# Fitting a minibinder to ribosomal RNA small subunit methyltransferase D

This site on gammaproteobacterial ribosomal RNA small subunit methyltransferase D poses a mixed chemical problem. Prolines and glycines offer small nonpolar surfaces and exposed backbone, while acidic and basic side chains need water or polar partners. A 63-residue minibinder has to accommodate them all.

Target sequence: MAGVLTLIADQQRRYPTTSEYGGEKLVGNLHARRQKTQTQTLRIIGGRYRGRKLNFAAVDGLRPTGDRIRETLFNWLAPELPGARCLDLFAGSGALGLEALSRGAGEVLMCERDKQAAACIADSLKVLGDSQGQLRPGDSLSFLQQSPEPFDIVFLDPPFSADLWQAVIDALGPWLAADALVYIESQTDTAYCVPASWQLHRDKRAGKVRYCLYRVASAERIL

Starting binder: SILDGLEDLTKAERKAYFENYFIGKYADYMEKKGVKPLTPEEEKAYSENFAEVLEKQWQELQQ

Folding the sequences together gives this model.
């Protein structure tokens, strides 16, 4: 039963299909489907897709995790990443989720509420020919209210302009597999508290960005 | 850690160790959590890239 994980990108049907006209209508529909307001480029740093350049939406507040932070994060994750089920709660450009796929994650669910950003993630998955990444359009806190399933690695990189860290942390417990890793990216002055069972494993700063990796104690320790 | 205890291995032996680590870890997920199997071409690409990353990390720890 994988209803949440089978969510489909929203490009499916919007296609007007009024094929009363010749091929020019079909070309027009393809252009309309592909037309985006403005995009920027994300480069995959390592793994199978290393060096691939993918487009992402230039929307307000969208800031892809920098190359150096991504490289450091995935060096930290490397022992646990092969085959892992990953949840990217604020996927944005897809920088973290797409990098995880490139490096051998078994499955990556990418949540993104902005329709343009989500469409770019879906296009990136299609361009890569990737079948292990899934886009879940919509609000991440709403997603976390659904029936949970466990993830081994969770990326928590909310927009810095939104104060979402504590609300997501408070809702995340049922979604964590035994010994899960939780990555949190924030401004250096962002305040949040994590559960006592989350052990700080890595903690670094790059300018005004703080990025941390927590290990979550197994469910048995919580009992 | 995956990087511990490798000082007596050659570079070729560390490469094989890291590649086999990837393959074994992924296989465990395929069997226990239903993750999609890799094709032989995917497995080669992922395991070789994984070993390259881990060798770089190991080299940096030796400095």
């Amino acid at each position: 039963m994988a209803g949440v994980l089978t969510l489909i990108a929203d490009q499916q049907r919007r296609y007007p299909t009024t094929s009363e006209y010749g091929g020019e209508k079909l070309v027009g529909n393809l252009h309309a489907r592909r037309q985006k307001t403005q995009t920027q480029t994300l480069r995959i740093i390592g793994g199978r897709y290393r060096g691939r350049k993918l487009n992402f939406a230039a929307v307000d507040g969208l800031r892809p995790t920098g190359d150096r932070i991504r490289e450091t994060l995935f060096n930290w994750l490397a022992p646990e990443l092969p085959g892992a089920r990953c949840l990217d709660l604020f996927a944005g450009s897809g920088a973290l989720g797409l990098e995880a796929l490139s490096r051998g994650a078994g499955e990556v669910l990418m949540c993104e509420r902005d329709k343009q950003a989500a469409a770019c993630i879906a296009d990136s998955l299609k361009v890569l020919g990737d079948s292990q990444g899934q886009l879940r359009p919509g609000d991440s806190l709403s997603f976390l209210q659904q029936s949970p399933e466990p993830f081994d690695i969770v990326f928590l990189d909310p927009p810095f302009s939104a104060d979402l860290w504590q609300a997501v942390i408070d809702a995340l417990g049922p979604w964590l597999a035994a010994d899960a890793l939780v990555y949190i990216e924030s401004q250096t002055d962002t305040a949040y508290c994590v559960p006592a069972s989350w052990q700080l494993h890595r903690d670094k700063r790059a300018g005004k960005v703080r990025y941390c990796l927590y290990r979550v104690a197994s469910a048995e320790r919580i009992l | 850690s995956i990087l511990d205890g490798l000082e007596d291995l050659t570079k070729a032996e560390r490469k094989a160790y890291f590649e086999n680590y990837f393959i074994g870890k992924y296989a465990d997920y395929m069997e226990k959590k239903g993750v999609k199997p890799l094709t032989p071409e995917e497995e080669k690409a992922y395991s070789e890239n994984f070993a390259e990353v881990l060798e770089k990390q190991w080299q940096e720890l030796q400095q």

Every structure and outcome here is computed, and none is measured. Each candidate mutates the binder and is compared with the parent sequence, meaning the best design so far.

## Candidate 1

With Tyr46Glu, predicted affinity falls sharply. Tyr46, in the binder's second helix, rests against target Arg48, Ser102, Arg103 and Gly104 and hydrogen-bonds to the backbone of target Leu101. Glutamate yields no reliable placement, suggesting that nearby arginines cannot compensate for lost nonpolar packing.

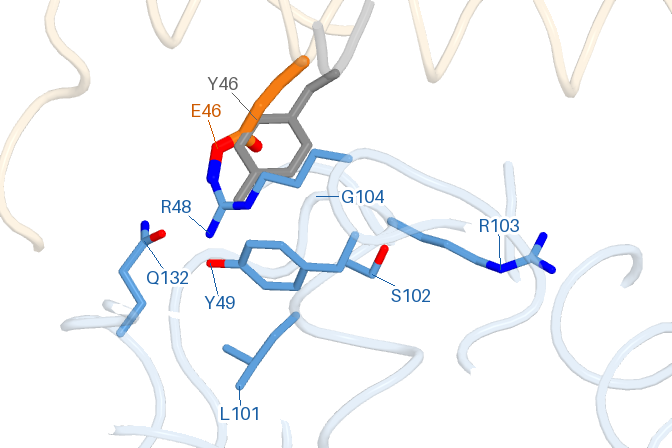
Tyr46Glu, with the old side chain gray, the new one orange, and target residues including Arg48, Leu101 and Gly104 blue. Each close-up shows one of several predicted models, with close polar atoms joined by dashes; some don't hold up in repeat predictions, and the text doesn't count them.

## Candidate 2

Our model estimates that Lys33Arg boosts binding. This first-helix position keeps its salt bridge to target Asp152 and now also touches target Arg85 and Pro150, although binder Tyr46 loses its bond to target Leu101. Arginine's broader end group probably supplies useful packing, and the mutation is carried forward.

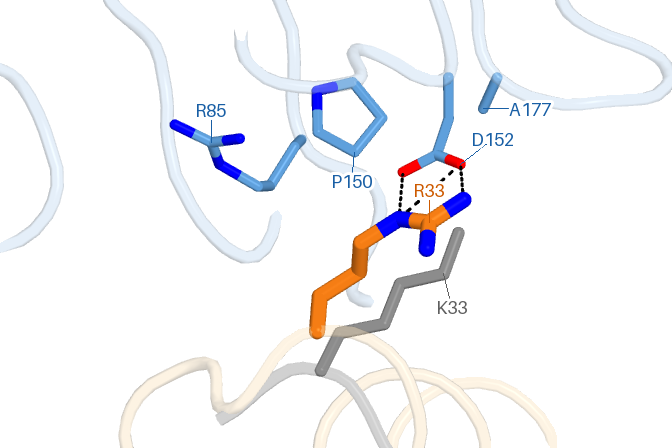
Lys33Arg with target Arg85, Pro150 and Asp152.

## Candidate 3

The predicted interface for Glu42Arg is about as good as the parent sequence's. In the second helix, a salt bridge to target Arg48 becomes a meeting of like charges. Elsewhere, binder Tyr29 trades packing for hydrogen bonds to target Gly106 and Glu107, which may compensate. Glu42 stays.

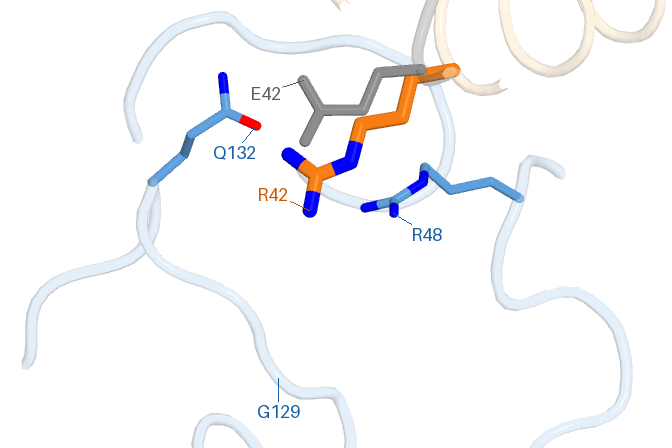
Glu42Arg with target Arg48 and Gln132.

## Candidate 4

With Tyr21Ser, predicted affinity is far worse. The binder's first-helix tyrosine lies against target Pro79 and hydrogen-bonds to its backbone. Serine is probably too short to do either, and no convincing complex emerges.

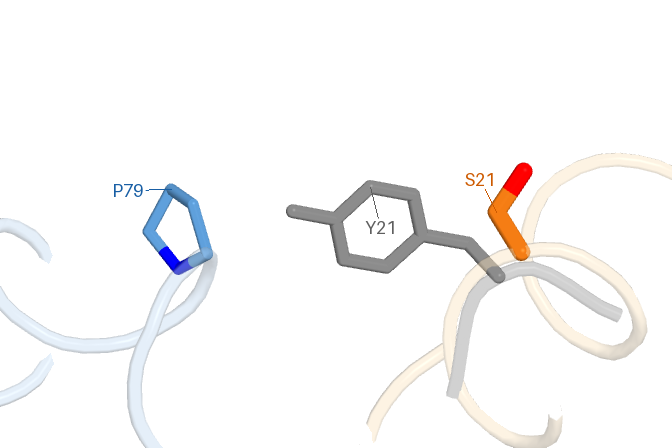
Tyr21Ser laid onto the earlier pose, beside target Pro79.

## Candidate 5

Our model estimates that Tyr29Arg strengthens binding. Arginine preserves this first-helix position's packing against target Gly83, Ala84 and Asp152. It adds salt bridges to target Glu80 and Asp152, plus hydrogen bonds to the target backbone at Glu80 and Pro82. A cation with several donors plausibly suits this oxygen-rich patch. Arg29 joins the parent sequence.

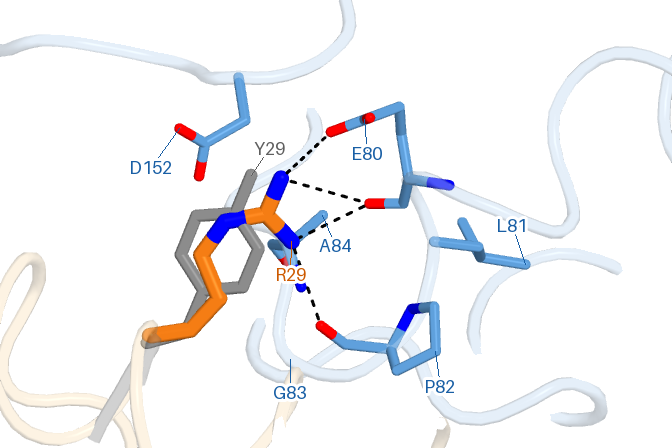
Tyr29Arg with target Glu80, Pro82 and Asp152.

## Candidate 6

The modelled interface for Glu52Gln likely equals that of the parent sequence. Both versions of this second-helix residue only graze target Arg50, so the charge seems to contribute little. Glu52 stays.

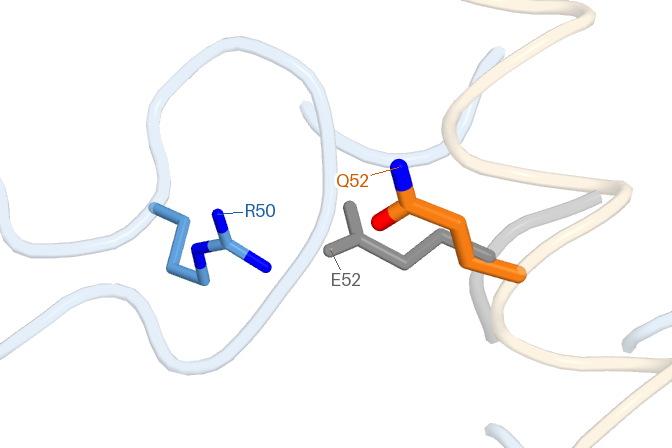
Glu52Gln beside target Arg50.

## Candidate 7

With Phe22Glu/Arg29Val/Gln57Asn, predicted affinity drops steeply, and the binder cannot be placed reliably. In the parent sequence, first-helix Phe22 covers target Pro82 and Gly104, Arg29 engages both acids, and second-helix Gln57 hydrogen-bonds to target Asn75. Putting charge into a nonpolar contact may be costly, but no single mutation can be blamed.

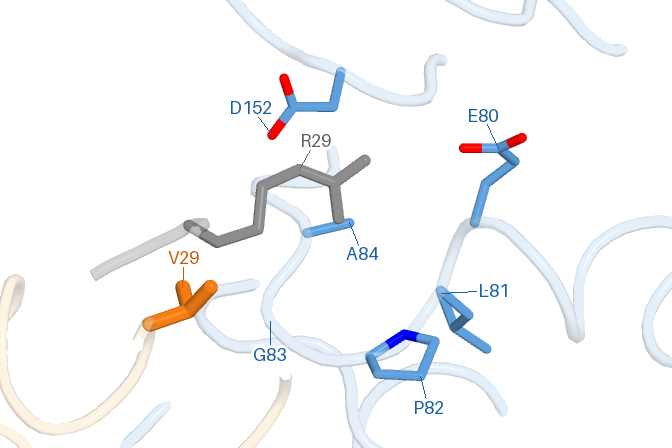
Arg29Val with target Glu80, Gly83 and Asp152.

## Candidate 8

Our model estimates that Phe22Tyr/Tyr26Ala/Asn49Arg greatly diminishes binding. The binder shifts, moving residue 22 to target Pro79 and Glu80. Shortening first-helix Tyr26 removes contacts with target Gly83 and Gly106 and a hydrogen bond to target Gln132. Second-helix residue 49 leaves target Gly47 and brings positive charge near target Arg103. Lost packing and repulsion could both contribute.

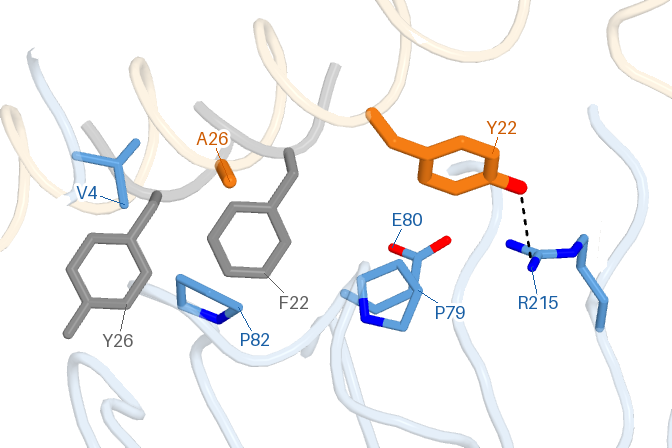
Tyr26Ala and Phe22Tyr near target Pro79, Glu80 and Pro82, with the old binder laid onto the new pose.

## Candidate 9

The computed interface for Lys56Arg roughly matches the parent sequence's. The second-helix lysine forms a salt bridge with target Glu71, whereas arginine finds no lasting partner. That bridge appears dispensable, but Lys56 stays.

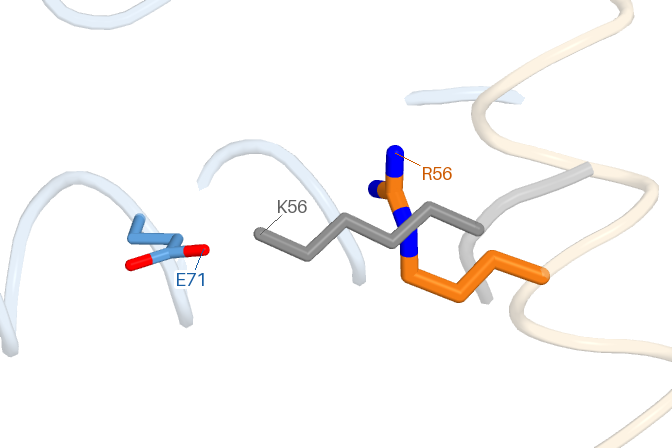
Lys56Arg beside target Glu71.

## Candidate 10

With Tyr21Phe, predicted affinity is maintained. The hydrogen bond to target Pro79 disappears while the ring contact survives. Read alongside the serine result, this suggests that the ring matters more than the hydroxyl. The parent sequence keeps Tyr21.

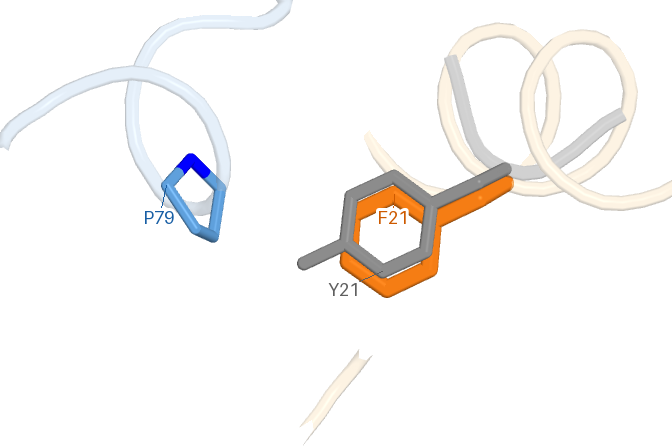
Tyr21Phe beside target Pro79.

## Candidate 11

Our model estimates that Lys25Tyr weakens binding. This first-helix position still touches target Glu80 and Pro82, but its salt bridge to Glu80 becomes a hydrogen bond. Binder Arg29 also loses its bridge to that acid, so reduced charge pairing is a plausible cause.

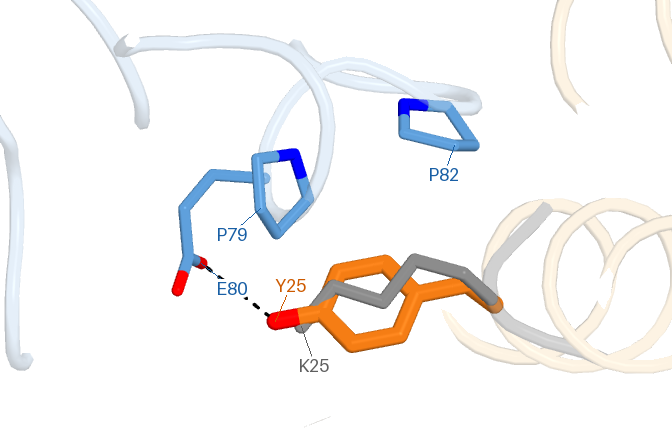
Lys25Tyr with target Pro79, Glu80 and Pro82.

## Candidate 12

The predicted interface for Arg29Met/Asn49Leu/Gln57Asp is likely worse than the parent sequence's. Binder Met29 retains only contact with target Gly83, and binder Asp57 loses the hydrogen bond to target Asn75. Binder Leu49 adds contact with target Arg48, apparently too little to offset the combined losses.

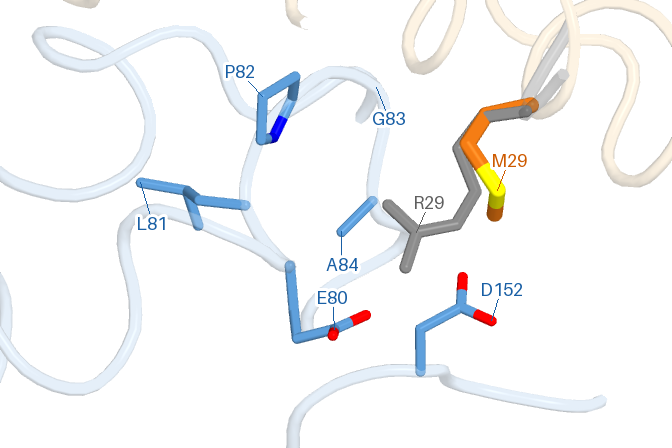
Arg29Met with target Glu80, Gly83 and Asp152.

## Candidate 13

With Arg29Ala/Val35Ala/Val53Thr, predicted affinity is about unchanged. Binder Ala29 touches only target Gly83, and binder loop residue 35 loses its packing against target Arg85 and Gly106. Second-helix residue 53 still just brushes target Asn75 and Arg103. The contacts do not explain why such losses are tolerated. The parent sequence stands.

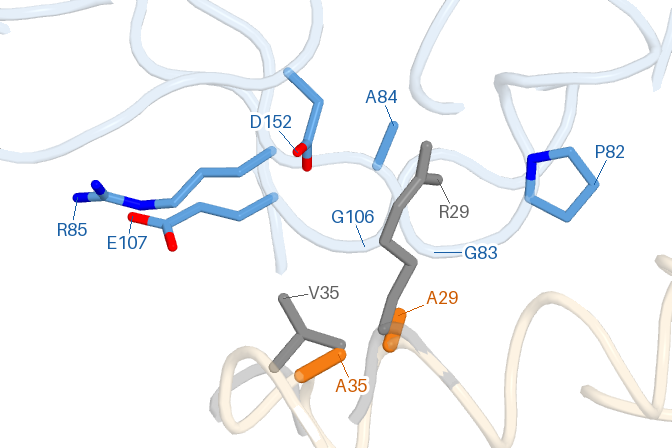
Arg29Ala and Val35Ala with target Gly83, Arg85, Gly106 and Asp152.

## Candidate 14

Our model estimates that Lys25Ala/Arg29Tyr/Asn49Ser severely reduces binding. The binder relocates: its residues 25 and 29 now meet target Ile8 and Leu7, respectively, and its Ser49 has no stable partner. Removing both cations that pair with target Glu80 may release the first helix, though the three effects are not separated.

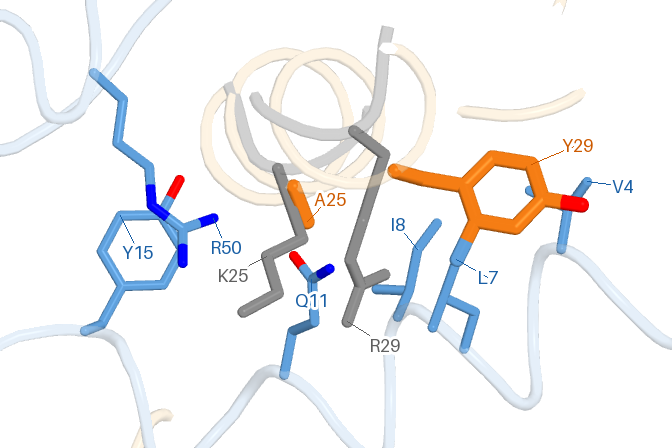
Arg29Tyr and Lys25Ala near target Leu7 and Ile8, with the old binder laid onto the new pose.

## Candidate 15

The modelled interface for Met30Ile/Tyr46Leu/Asn49Pro is likely better than the parent sequence's. First-helix residue 30 makes no persistent target contact in either form. Binder Leu46 keeps the packing against target Arg48 and Gly104, and binder Pro49 keeps that against target Gly47. Target Arg48 loses a hydrogen bond from binder residue 46 and its salt bridge with binder Glu42.

These contacts do not explain the gain, which might arise within the binder's own fold. All three mutations are carried forward together.

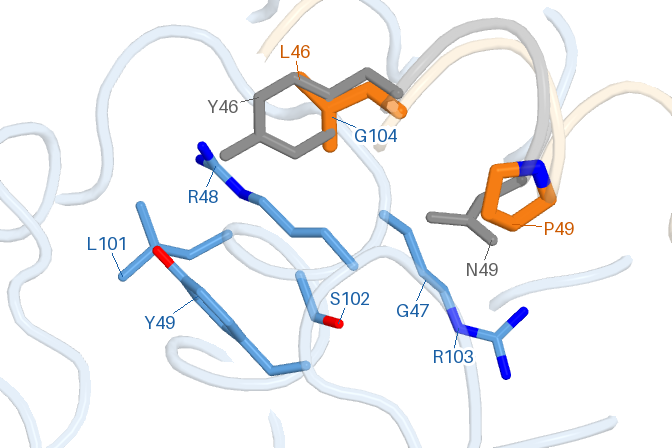
Tyr46Leu and Asn49Pro with target Gly47, Arg48 and Gly104.

## Candidate 16

With Ile2Glu/Arg29Gln/Gln57Tyr, predicted affinity is much worse, and no dependable pose emerges. The mutations replace a nonpolar loop contact with target Pro79, the cation between target Glu80 and Asp152, and the amide bonded to target Asn75. Any of these could contribute.

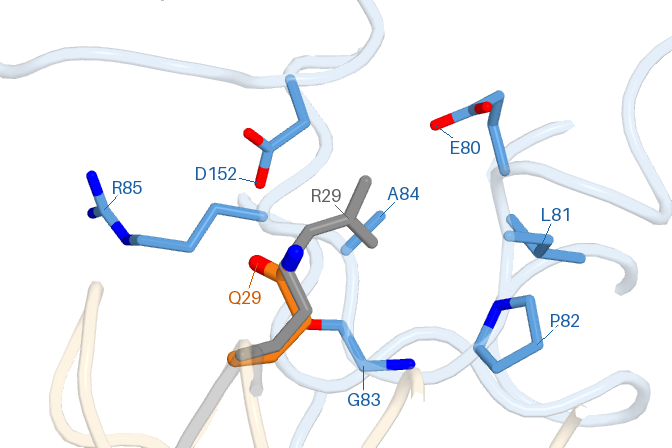
Arg29Gln laid onto the earlier pose, with target Glu80 and Asp152.

## Candidate 17

Our model estimates that Arg33Gln greatly weakens binding. Glutamine loses the salt bridge to target Asp152 and the contact with target Arg85. The pose shifts, and binder Val35 and Lys36 lose contacts too, suggesting that the cation helps position the neighbouring loop.

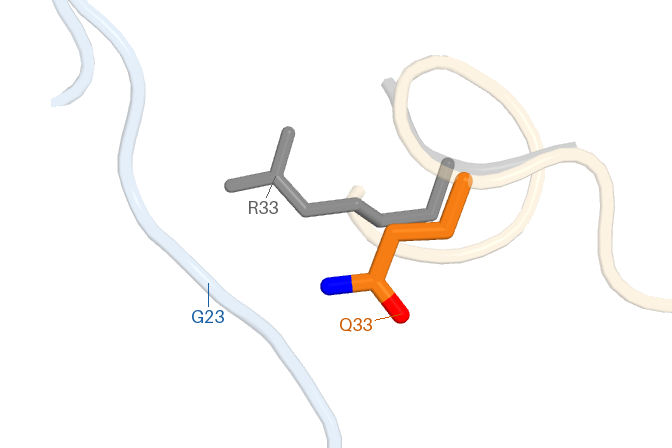
Arg33Gln near target Gly23, with the old binder laid onto the new pose.

## Candidate 18

The computed interface for Arg33Glu is far worse than the parent sequence's, with no trustworthy placement. In the earlier pose, glutamate would face target Asp152, presumably turning attraction into repulsion.

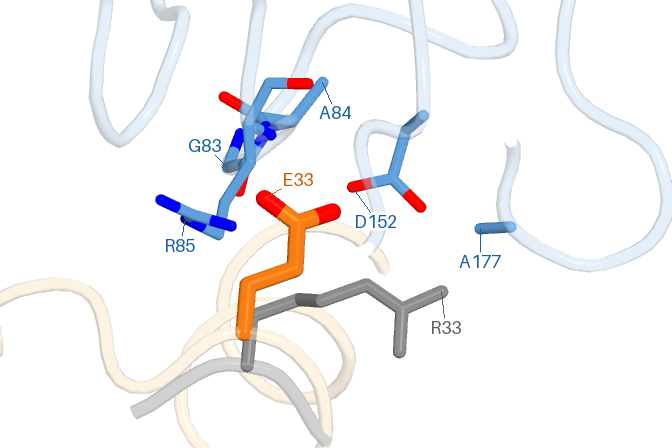
Arg33Glu laid onto the earlier pose, with target Arg85 and Asp152.

## What this target wants from a binder

Candidate 15 is best overall, carrying Tyr29Arg/Met30Ile/Lys33Arg/Tyr46Leu/Asn49Pro. Its interface is confidently modelled, and its predicted binding is far better than the starting design's.

Final binder: SILDGLEDLTKAERKAYFENYFIGKYADRIEKRGVKPLTPEEEKALSEPFAEVLEKQWQELQQ

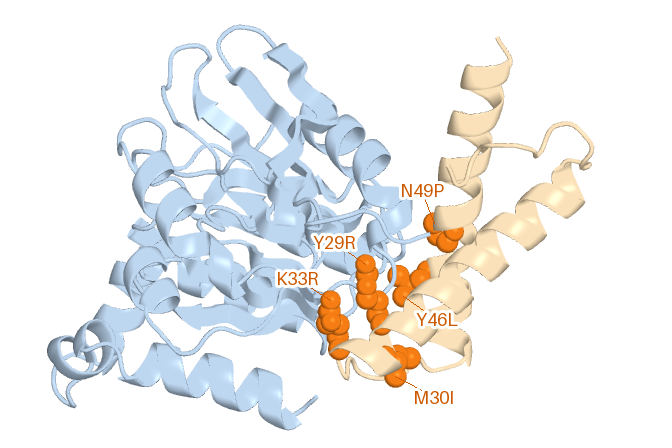
The final complex, with the target pale blue, the binder pale orange and the mutated side chains as orange spheres.

The predictions favor positive charge along the binder's first helix, facing target Glu80 and Asp152. Position 33 is clearest: arginine outperforms lysine, while glutamine and glutamate fare very badly. Lysine is preferred to tyrosine at 25. Arginine improves on tyrosine at 29, although alanine is tolerated there in one combination.

They also favor nonpolar cover for the target's prolines and glycines: an aromatic ring at binder position 21, and leucine or tyrosine at 46. Binder Phe22 and Tyr26 seem worth keeping, though they change only in combinations, and Phe50, against target Ala78 and Pro82, is untested. Binder Ile30, Leu46 and Pro49 are favored as a set, while positions 42, 52 and 56 tolerate the substitutions tried.

The predictions argue against shrinking binder residue 21 to serine, placing an acid at 33 or 46, and stripping target Glu80 of both its cationic partners.